The target was a cytokinin riboside 5'-monophosphate phosphoribohydrolase from Alphaproteobacteria.

Target sequence: MANFCVFGGAAKGTSDQFVADAETIGRMLAARGHKLTYGGGRTGLMGAVSGGALDAGGHVHGIIPHFLESLEVGNHKVQELEVVENMHERKAKMYGQADGFIVLPGGLGTMDEWMEVMTWNQLGLLNAPVFVLNTDGYWQALLDMLEHANKTGFIHSKGVFELYIGATPDQLIDLIDGQKRATG

Starting nanobody, numbered sequentially along the chain: QVQLVESGGGLVQAGGSLRLSCAASGFTDSIVGYAWYRQAPGKEREWVAAILRYGDRARYADSVKGRFTISRDNAKNTVYLQMNSLKPEDTAVYYCNVVVELASLLYEQYWGQGTQVTVSA

Folding the sequences together gives this model.
């Protein structure tokens, strides 16, 4: 059993495949006995992944700041919906307890969270793998830019951020399973 | 600017213990987390352990899990590394690392001068 922190969009995107893949990832994590930790929202791909895990009997932990709970955006169907005072506390709880991170399609908020955990890995604070679900190639332009930044000398990681990229939920879960087998 | 004072290194026999300390001063309210690294002669510096200023979970390299414990005292802005069951392969210069967030998404790392740990057979 591992704890995965999941980032994804509050929107559903333009293709039914985005929602379907997010639901499948949630279901596959639950089927493997993994815990899902996320930002606590109920809409878009965050709703899809948490819903998929819940439907499969998985454990889901949502962490939402107090000011967002009062706007009724929190998902109260999860086993744990932890309300925290501010974004700093939310980051500490989400990132600090994760064995790995999963990045679903999403917008600027998802990009922000993804880049921050990669930065924290580079700074030696987390040392945790990052798994990217590249449904329909959604993330490919950003992945290309990250590789370019590394080759151009602005990112100094020999492992190119320990990113594990799957085009489908099956591919991504195989990469996750490979990491668990290698560690023990 | 953060300044680091390391202590606790030395010579110890295999199976023994040492406790490293690293006290930070300066912009300590901006500290995000602490790490220990080590560098053996002729080898690259390697990550050993990390702990966040406000998180409860410590993280360890596989080679030290179960033997080393990282901890911190936020009132003293000090990070510790308790090293038990030491082996000759733990011989290295140990470096304290402190990560500071100066502004949103602007981070700096500060390094100690290093403290020598030597484990004899």
């Amino acid at each position: 059993m591992a704890n995965f922190c999941v980032f994804g969009g509050a929107a559903k995107g333009t293709s039914d495949q985005f929602v379907a893949d997010a639901e499948t990832i949630g279901r596959m994590l639950a089927a493997r006995g993994h815990k899902l930790t996320y930002g606590g929202g109920r809409t878009g791909l965050m709703g899809a992944v948490s819903g998929g895990a819940l439907d499969a009997g998985g454990h889901v932990h949502g962490i939402i700041p107090h000011f967002l709970e009062s706007l009724e955006v929190g998902n109260h169907k999860v086993q744990e919906l932890e309300v925290v005072e501010n974004m700093h506390e939310r980051k500490a709880k989400m990132y600090g307890q994760a064995d790995g991170f999963i990045v679903l399609p999403g917008g600027l908020g998802t990009m922000d969270e993804w880049m921050e955990v990669m930065t924290w890995n580079q700074l030696g604070l987390l040392n945790a793998p990052v798994f990217v679900l590249n449904t329909d190639g959604y993330w490919q332009a950003l992945l290309d830019m990250l590789e370019h930044a590394n080759k151009t000398g602005f990112i100094h990681s020999k492992g190119v951020f320990e990113l594990y990229i799957g085009a489908t939920p099956d591919q991504l879960i195989d990469l996750i399973d490979g990491q668990k087998r290698a560690t023990g | 600017q953060v300044q680091l004072v390391e202590s606790g290194g030395g010579l110890v026999q295999a199976g023994g213990s040492l406790r490293l300390s690293c006290a930070a001063s300066g912009f300590t309210d901006s500290i995000v987390g602490y790490a220990w690294y080590r560098q053996a002669p002729g080898k690259e510096r390697e990550w050993v352990a990390a702990i966040l200023r406000y998180g409860d979970r410590a993280r360890y390299a596989d080679s030290v899990k179960g033997r080393f414990t990282i901890s911190r005292d936020n009132a003293k802005n000090t990070v510790y590394l308790q090293m038990n069951s030491l082996k000759p392969e733990d011989t290295a210069v140990y470096y304290c690392n402190v990560v500071v967030e100066l502004a949103s998404l602007l981070y700096e790392q500060y390094w100690g001068q290093g403290t020598q740990v030597t484990v004899s057979a």

Every structure and outcome here was computed rather than measured, so any effect on binding is at best a plausible prediction.

The first candidate put methionine in place of both Tyr54 in CDR2 and Asn97 in CDR3, and it scored above the starting design. Tyr54 had rested against the target's His88, whereas the flexible methionine lay against target Glu89 and Ala92. Binder position 97 only grazed target Leu123 with either side chain. Neither mutation could be credited alone, and both went into the new reference.

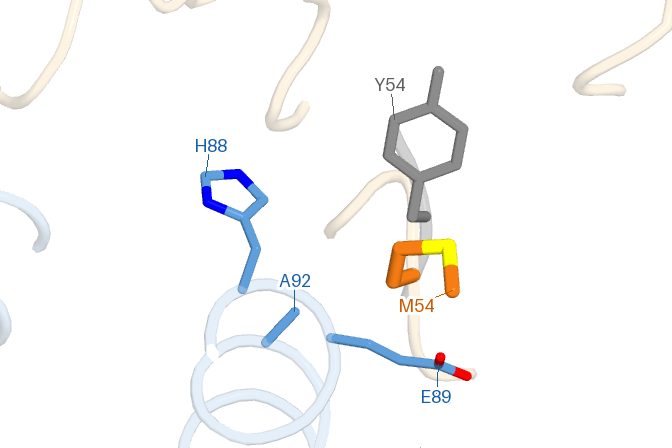
Methionine in place of Tyr54 near target His88, Glu89 and Ala92, with the old side chain gray, the new one orange and the target's residues blue. The close-ups each come from a single predicted structure, whose polar contacts are dashed; the discussion ignores those that don't recur across predictions.

With valine in place of Met97 and tyrosine in place of Gln109, both in CDR3, the next candidate scored far below the reference. Gln109 had touched target Leu123 and hydrogen-bonded to its backbone, a bond that a rigid ring might not reproduce. No reliable binding mode emerged, however, and either mutation could have been responsible.

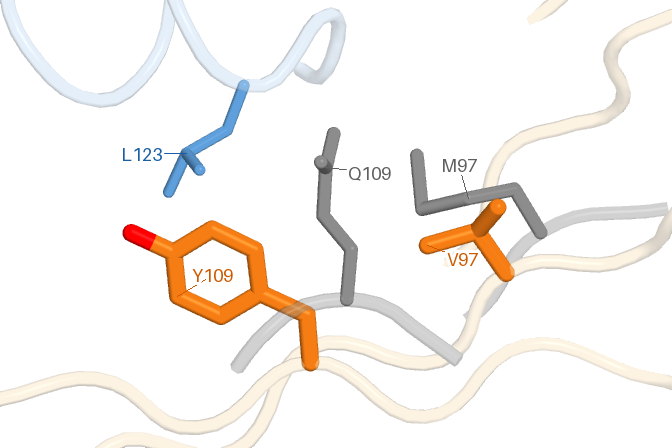
Valine in place of Met97 and tyrosine in place of Gln109, with target Leu123.

Tryptophan in place of Arg59, in CDR2, lifted the score above the reference. Arginine had hydrogen-bonded to the backbone of target Tyr95, Ala98 and Leu126. The indole gave up those bonds and spread over target Asp99 and the loop from Leu126 to Pro129, while the binder's Asp56 and Arg57 gained backbone-to-backbone hydrogen bonds with target Gly96. Broader coverage and closer backbone pairing probably outweighed the loss. This candidate became the reference.

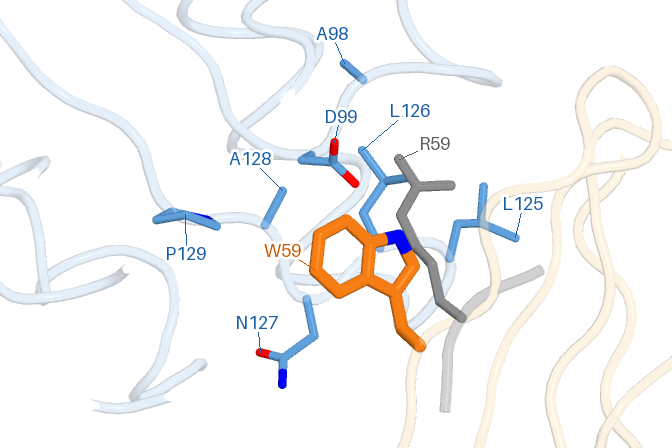
Tryptophan in place of Arg59, with target Ala98, Asp99 and Leu125 through Pro129.

A candidate with alanine in place of Gly55, in CDR2, scored below the reference. The added methyl pressed on target Gly96, which glycine had only brushed. Both backbone bonds to Gly96 disappeared, as did the contact between binder Leu52 and target Tyr95. New contacts from binder Arg57 to target Ala98 and from binder Leu105 to target Glu116 apparently did not compensate.

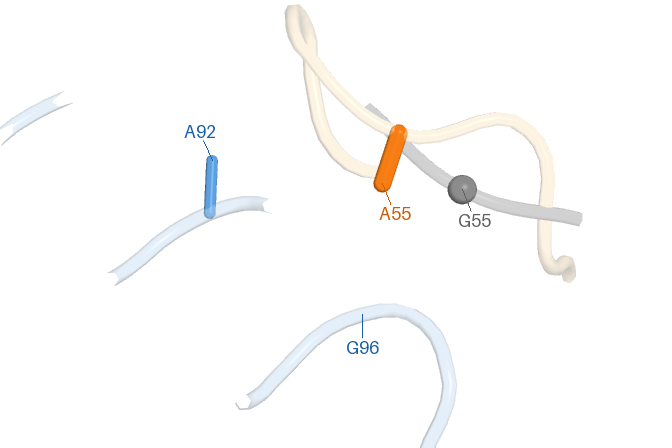
Alanine in place of Gly55, with target Ala92 and Gly96.

Alanine in place of Gly55, now combined with arginine in place of Trp59, scored about level with the reference, which was kept. Arginine bonded to the backbone of target Tyr95, Gly96 and Ala98, and only Asp56 of the binder lost its backbone pairing with Gly96. Each of these residues had fared less well without the other, so the cost of alanine seemed to depend on position 59, perhaps because arginine supplied backbone bonds of its own.

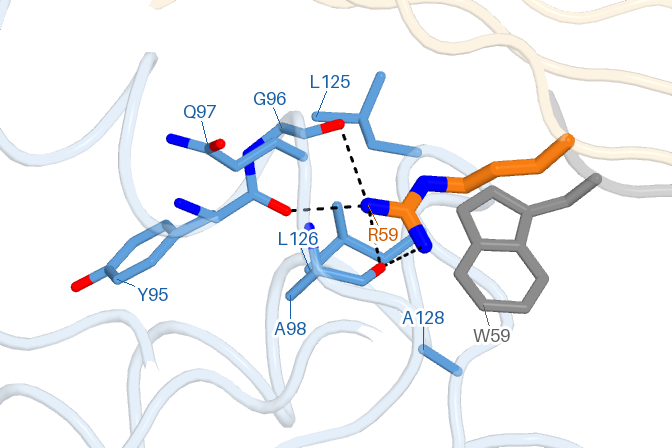
Arginine in place of Trp59, with target Tyr95 through Ala98, Leu125, Leu126 and Ala128.

Phenylalanine in place of Leu52, in CDR2, dropped the score far below the reference. Leucine had sat among the target's Tyr95, Trp120, Leu125 and Leu126. The ring kept all four and reached Gly96, and binder Glu44 formed a salt bridge with target Lys158. Yet binder Val32 came off target Leu125, and binder Trp59 off target Pro129, suggesting that the extra bulk displaced neighboring contacts.

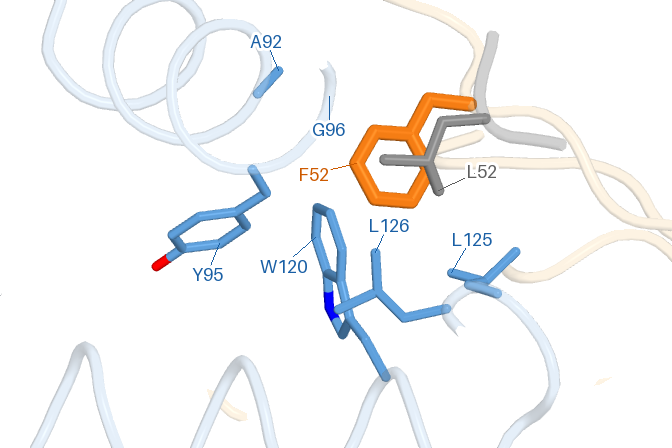
Phenylalanine in place of Leu52, with target Tyr95, Gly96, Trp120, Leu125 and Leu126.

Methionine in place of Leu52 also scored below the reference, though by less. It reached target Gly96 but lost target Leu125. Since it was still hydrophobic, the likely difference was shape, with branched leucine fitting this patch more closely than a straight chain.

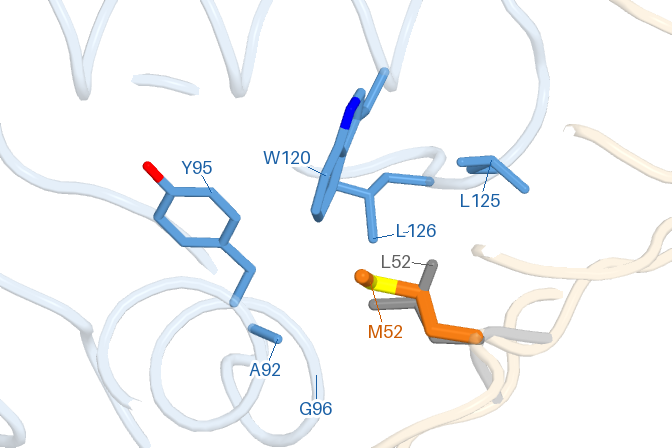
Methionine in place of Leu52, with target Tyr95, Gly96, Trp120, Leu125 and Leu126.

In CDR1, methionine in place of Val32 gave a score below the reference. Valine had touched target Trp120 and Leu125. The longer chain kept Trp120 but traded Leu125 for His88, and binder Trp59 lost target Pro129. A compact side chain seemed better suited to staying on Leu125.

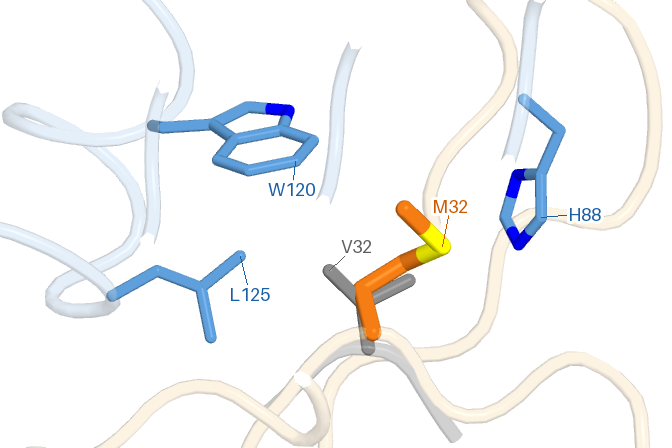
Methionine in place of Val32, with target His88, Trp120 and Leu125.

Glycine in place of Ala50, in CDR2, left the score essentially unchanged, and the reference stood. Alanine's methyl had rested on target Leu125, while glycine only skimmed Gly124 and Leu125. That small contact appeared dispensable.

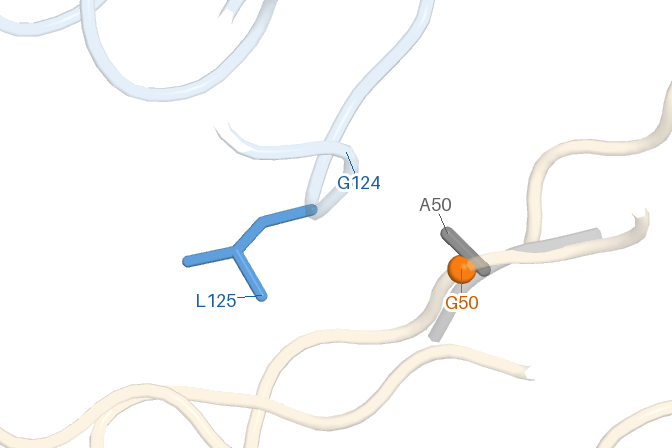
Glycine in place of Ala50, with target Gly124 and Leu125.

The candidate with glutamate in place of Leu52 scored far below the reference. The prediction could not settle on a complex. Leucine's partners on the target were aromatic and aliphatic, so burying a carboxylate among them would presumably have cost its hydration with no opposite charge in return.

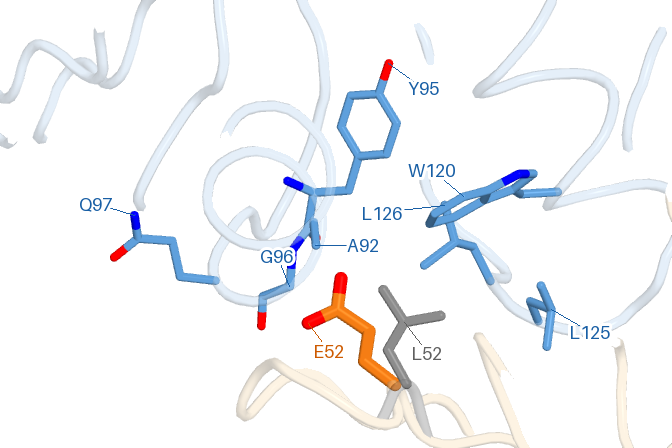
Glutamate in place of Leu52, laid onto the reference's pose, with target Tyr95, Trp120, Leu125 and Leu126.

Valine in place of Gly33 in CDR1, together with tyrosine in place of Met54, scored far below the reference. No dependable pose was found. Gly33 had lain just within reach of target Leu125, and Met54 against target Ala92. Because the starting design had accommodated Tyr54, crowding by valine was the likelier cause, although it was not tested alone.

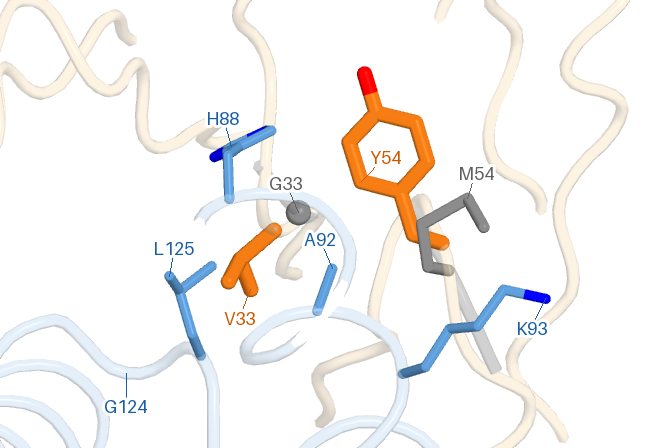
Valine in place of Gly33 and tyrosine in place of Met54, laid onto the reference's pose, with target His88, Ala92, Lys93, Gly124 and Leu125.

Leucine in place of Met54 and asparagine in place of Tyr107, in CDR3, scored roughly even with the reference and were not retained. Leucine kept the contact with target Ala92. Tyrosine had hydrogen-bonded to target Glu116 and Trp120 and touched Thr119 and Leu123, whereas asparagine kept only Leu123. Binder Val32 also lost target Leu125. The contacts did not explain why these losses cost so little.

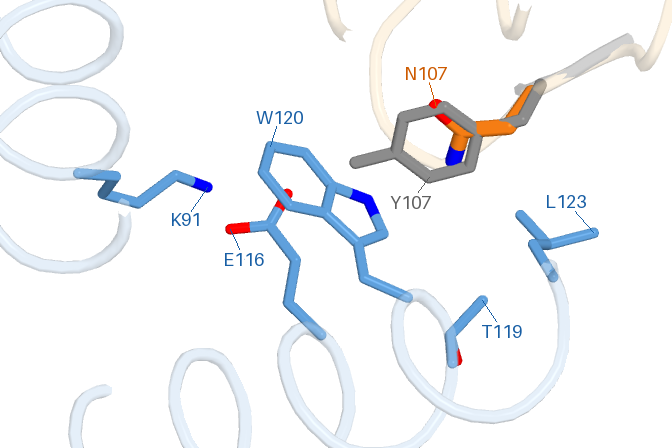
Asparagine in place of Tyr107, with target Lys91, Glu116, Thr119, Trp120 and Leu123.

Tyrosine in place of Ile51, in CDR2, sent the score far below the reference. Isoleucine had hardly met target Leu125, and tyrosine made no consistent contact with the target. The losses came elsewhere: binder Asp56 released target Gly96, Trp59 left target Pro129, and Tyr107 no longer lay against target Trp120. The larger residue may have disturbed the support beneath CDR2.

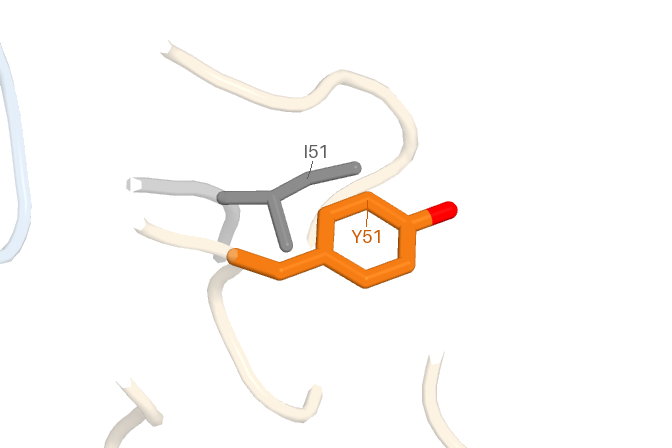
Tyrosine in place of Ile51, with no target residue close enough to be drawn.

Lysine in place of Arg57 in CDR2, with glycine in place of Leu105 in CDR3, scored above the reference. Lysine preserved the backbone bond to target Gly96 and the salt bridge to target Asp99, and added close contact with target Gln97 and Asp99. Leu105 had only grazed the acidic target residues Asp112 and Glu116, and glycine made no lasting contact. The gain could have come from a snugger lysine, from removing a greasy group near those charges, or both. The pair was carried forward as the reference.

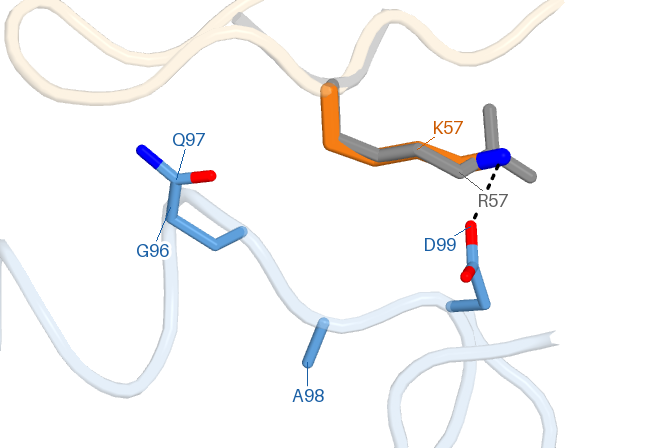
Lysine in place of Arg57, with target Gly96, Gln97, Ala98 and Asp99.

With histidine in place of Ala50 and threonine in place of Leu52, the score fell far below the reference. The complex could not be modelled with confidence. Histidine may have been too large beside target Leu125, and threonine too short and polar for leucine's hydrophobic patch, but their effects could not be separated.

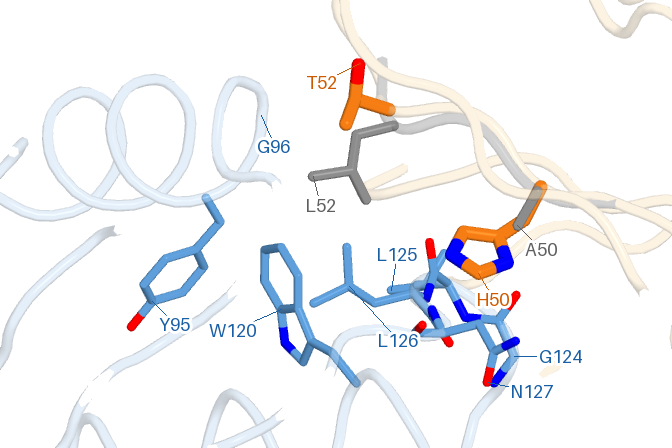
Histidine in place of Ala50 and threonine in place of Leu52, laid onto the reference's pose, with target Tyr95, Trp120 and Gly124 through Asn127.

Tyrosine in place of the binder's Val99, in CDR3, scored far below the reference. Like valine, it touched target Leu123 and Leu125, and binder Tyr37 gained a hydrogen bond to the Leu123 backbone. However, binder Val32 lost target Leu125, and binder Tyr107 lost both its bond to target Trp120 and its contact with Leu123. The ring probably crowded its neighbors off the surface.

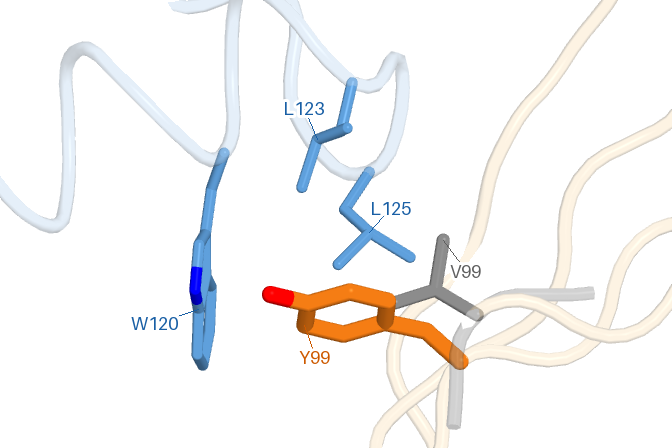
Tyrosine in place of the binder's Val99, with target Trp120, Leu123 and Leu125.

Glycine in place of Ala35 in CDR1 and valine in place of Met54 scored on a par with the reference and were set aside. Glycine gave up a marginal contact with target Gly124. Valine kept target Ala92 and added Lys93, and binder Glu101 formed a salt bridge with target Lys91, without a clear net benefit.

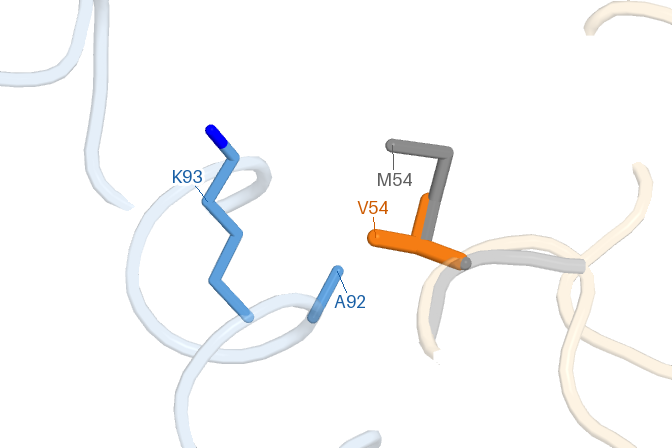
Valine in place of Met54, with target Ala92 and Lys93.

The best design overall carried Met54, Lys57, Trp59, Met97 and Gly105. It scored far above the starting nanobody, and its interface was predicted with confidence.

Final sequence: QVQLVESGGGLVQAGGSLRLSCAASGFTDSIVGYAWYRQAPGKEREWVAAILRMGDKAWYADSVKGRFTISRDNAKNTVYLQMNSLKPEDTAVYYCMVVVELASGLYEQYWGQGTQVTVSA

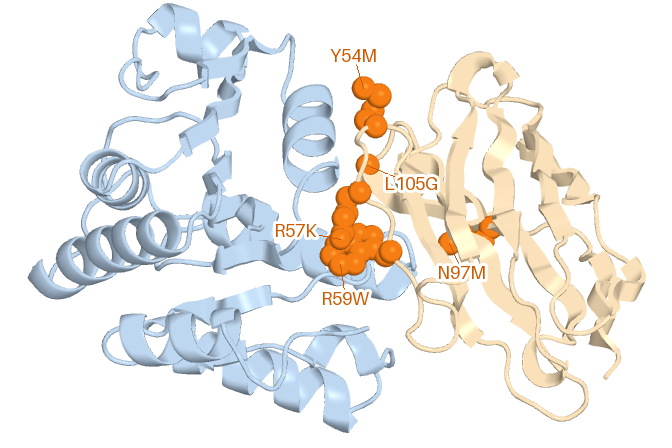
The whole final complex, with the target pale blue, the binder pale orange and the side chains that differ from the start as orange spheres.

The predictions favored a close hydrophobic fit around the target's Tyr95, Trp120, Leu123, Leu125 and Leu126. On the binder, that meant leucine at 52, compact valines at 32 and 99, and alanine or glycine at 50. Along the target surface from Gly96 to Pro129, they favored tryptophan at binder position 59, with glycine at 55 allowing positions 56 and 57 to pair with the Gly96 backbone. A positive side chain at 57 met target Asp99, with lysine preferred when accompanied by Gly105.

Binder Trp47 and Gln109 held the backbone of target Gly124 and Leu123, respectively, though neither was tested alone. Binder Tyr107 bonded to target Glu116 and Trp120 but appeared replaceable alongside Leu54, and position 54 seemed to accept methionine, leucine or valine against target Ala92. The predictions disfavored a charge at 52, extra bulk at 32, 51, 52 or 99, and probably larger residues at 33 and 50. Around this hydrophobic patch, a bigger side chain repeatedly gained a contact while costing others nearby.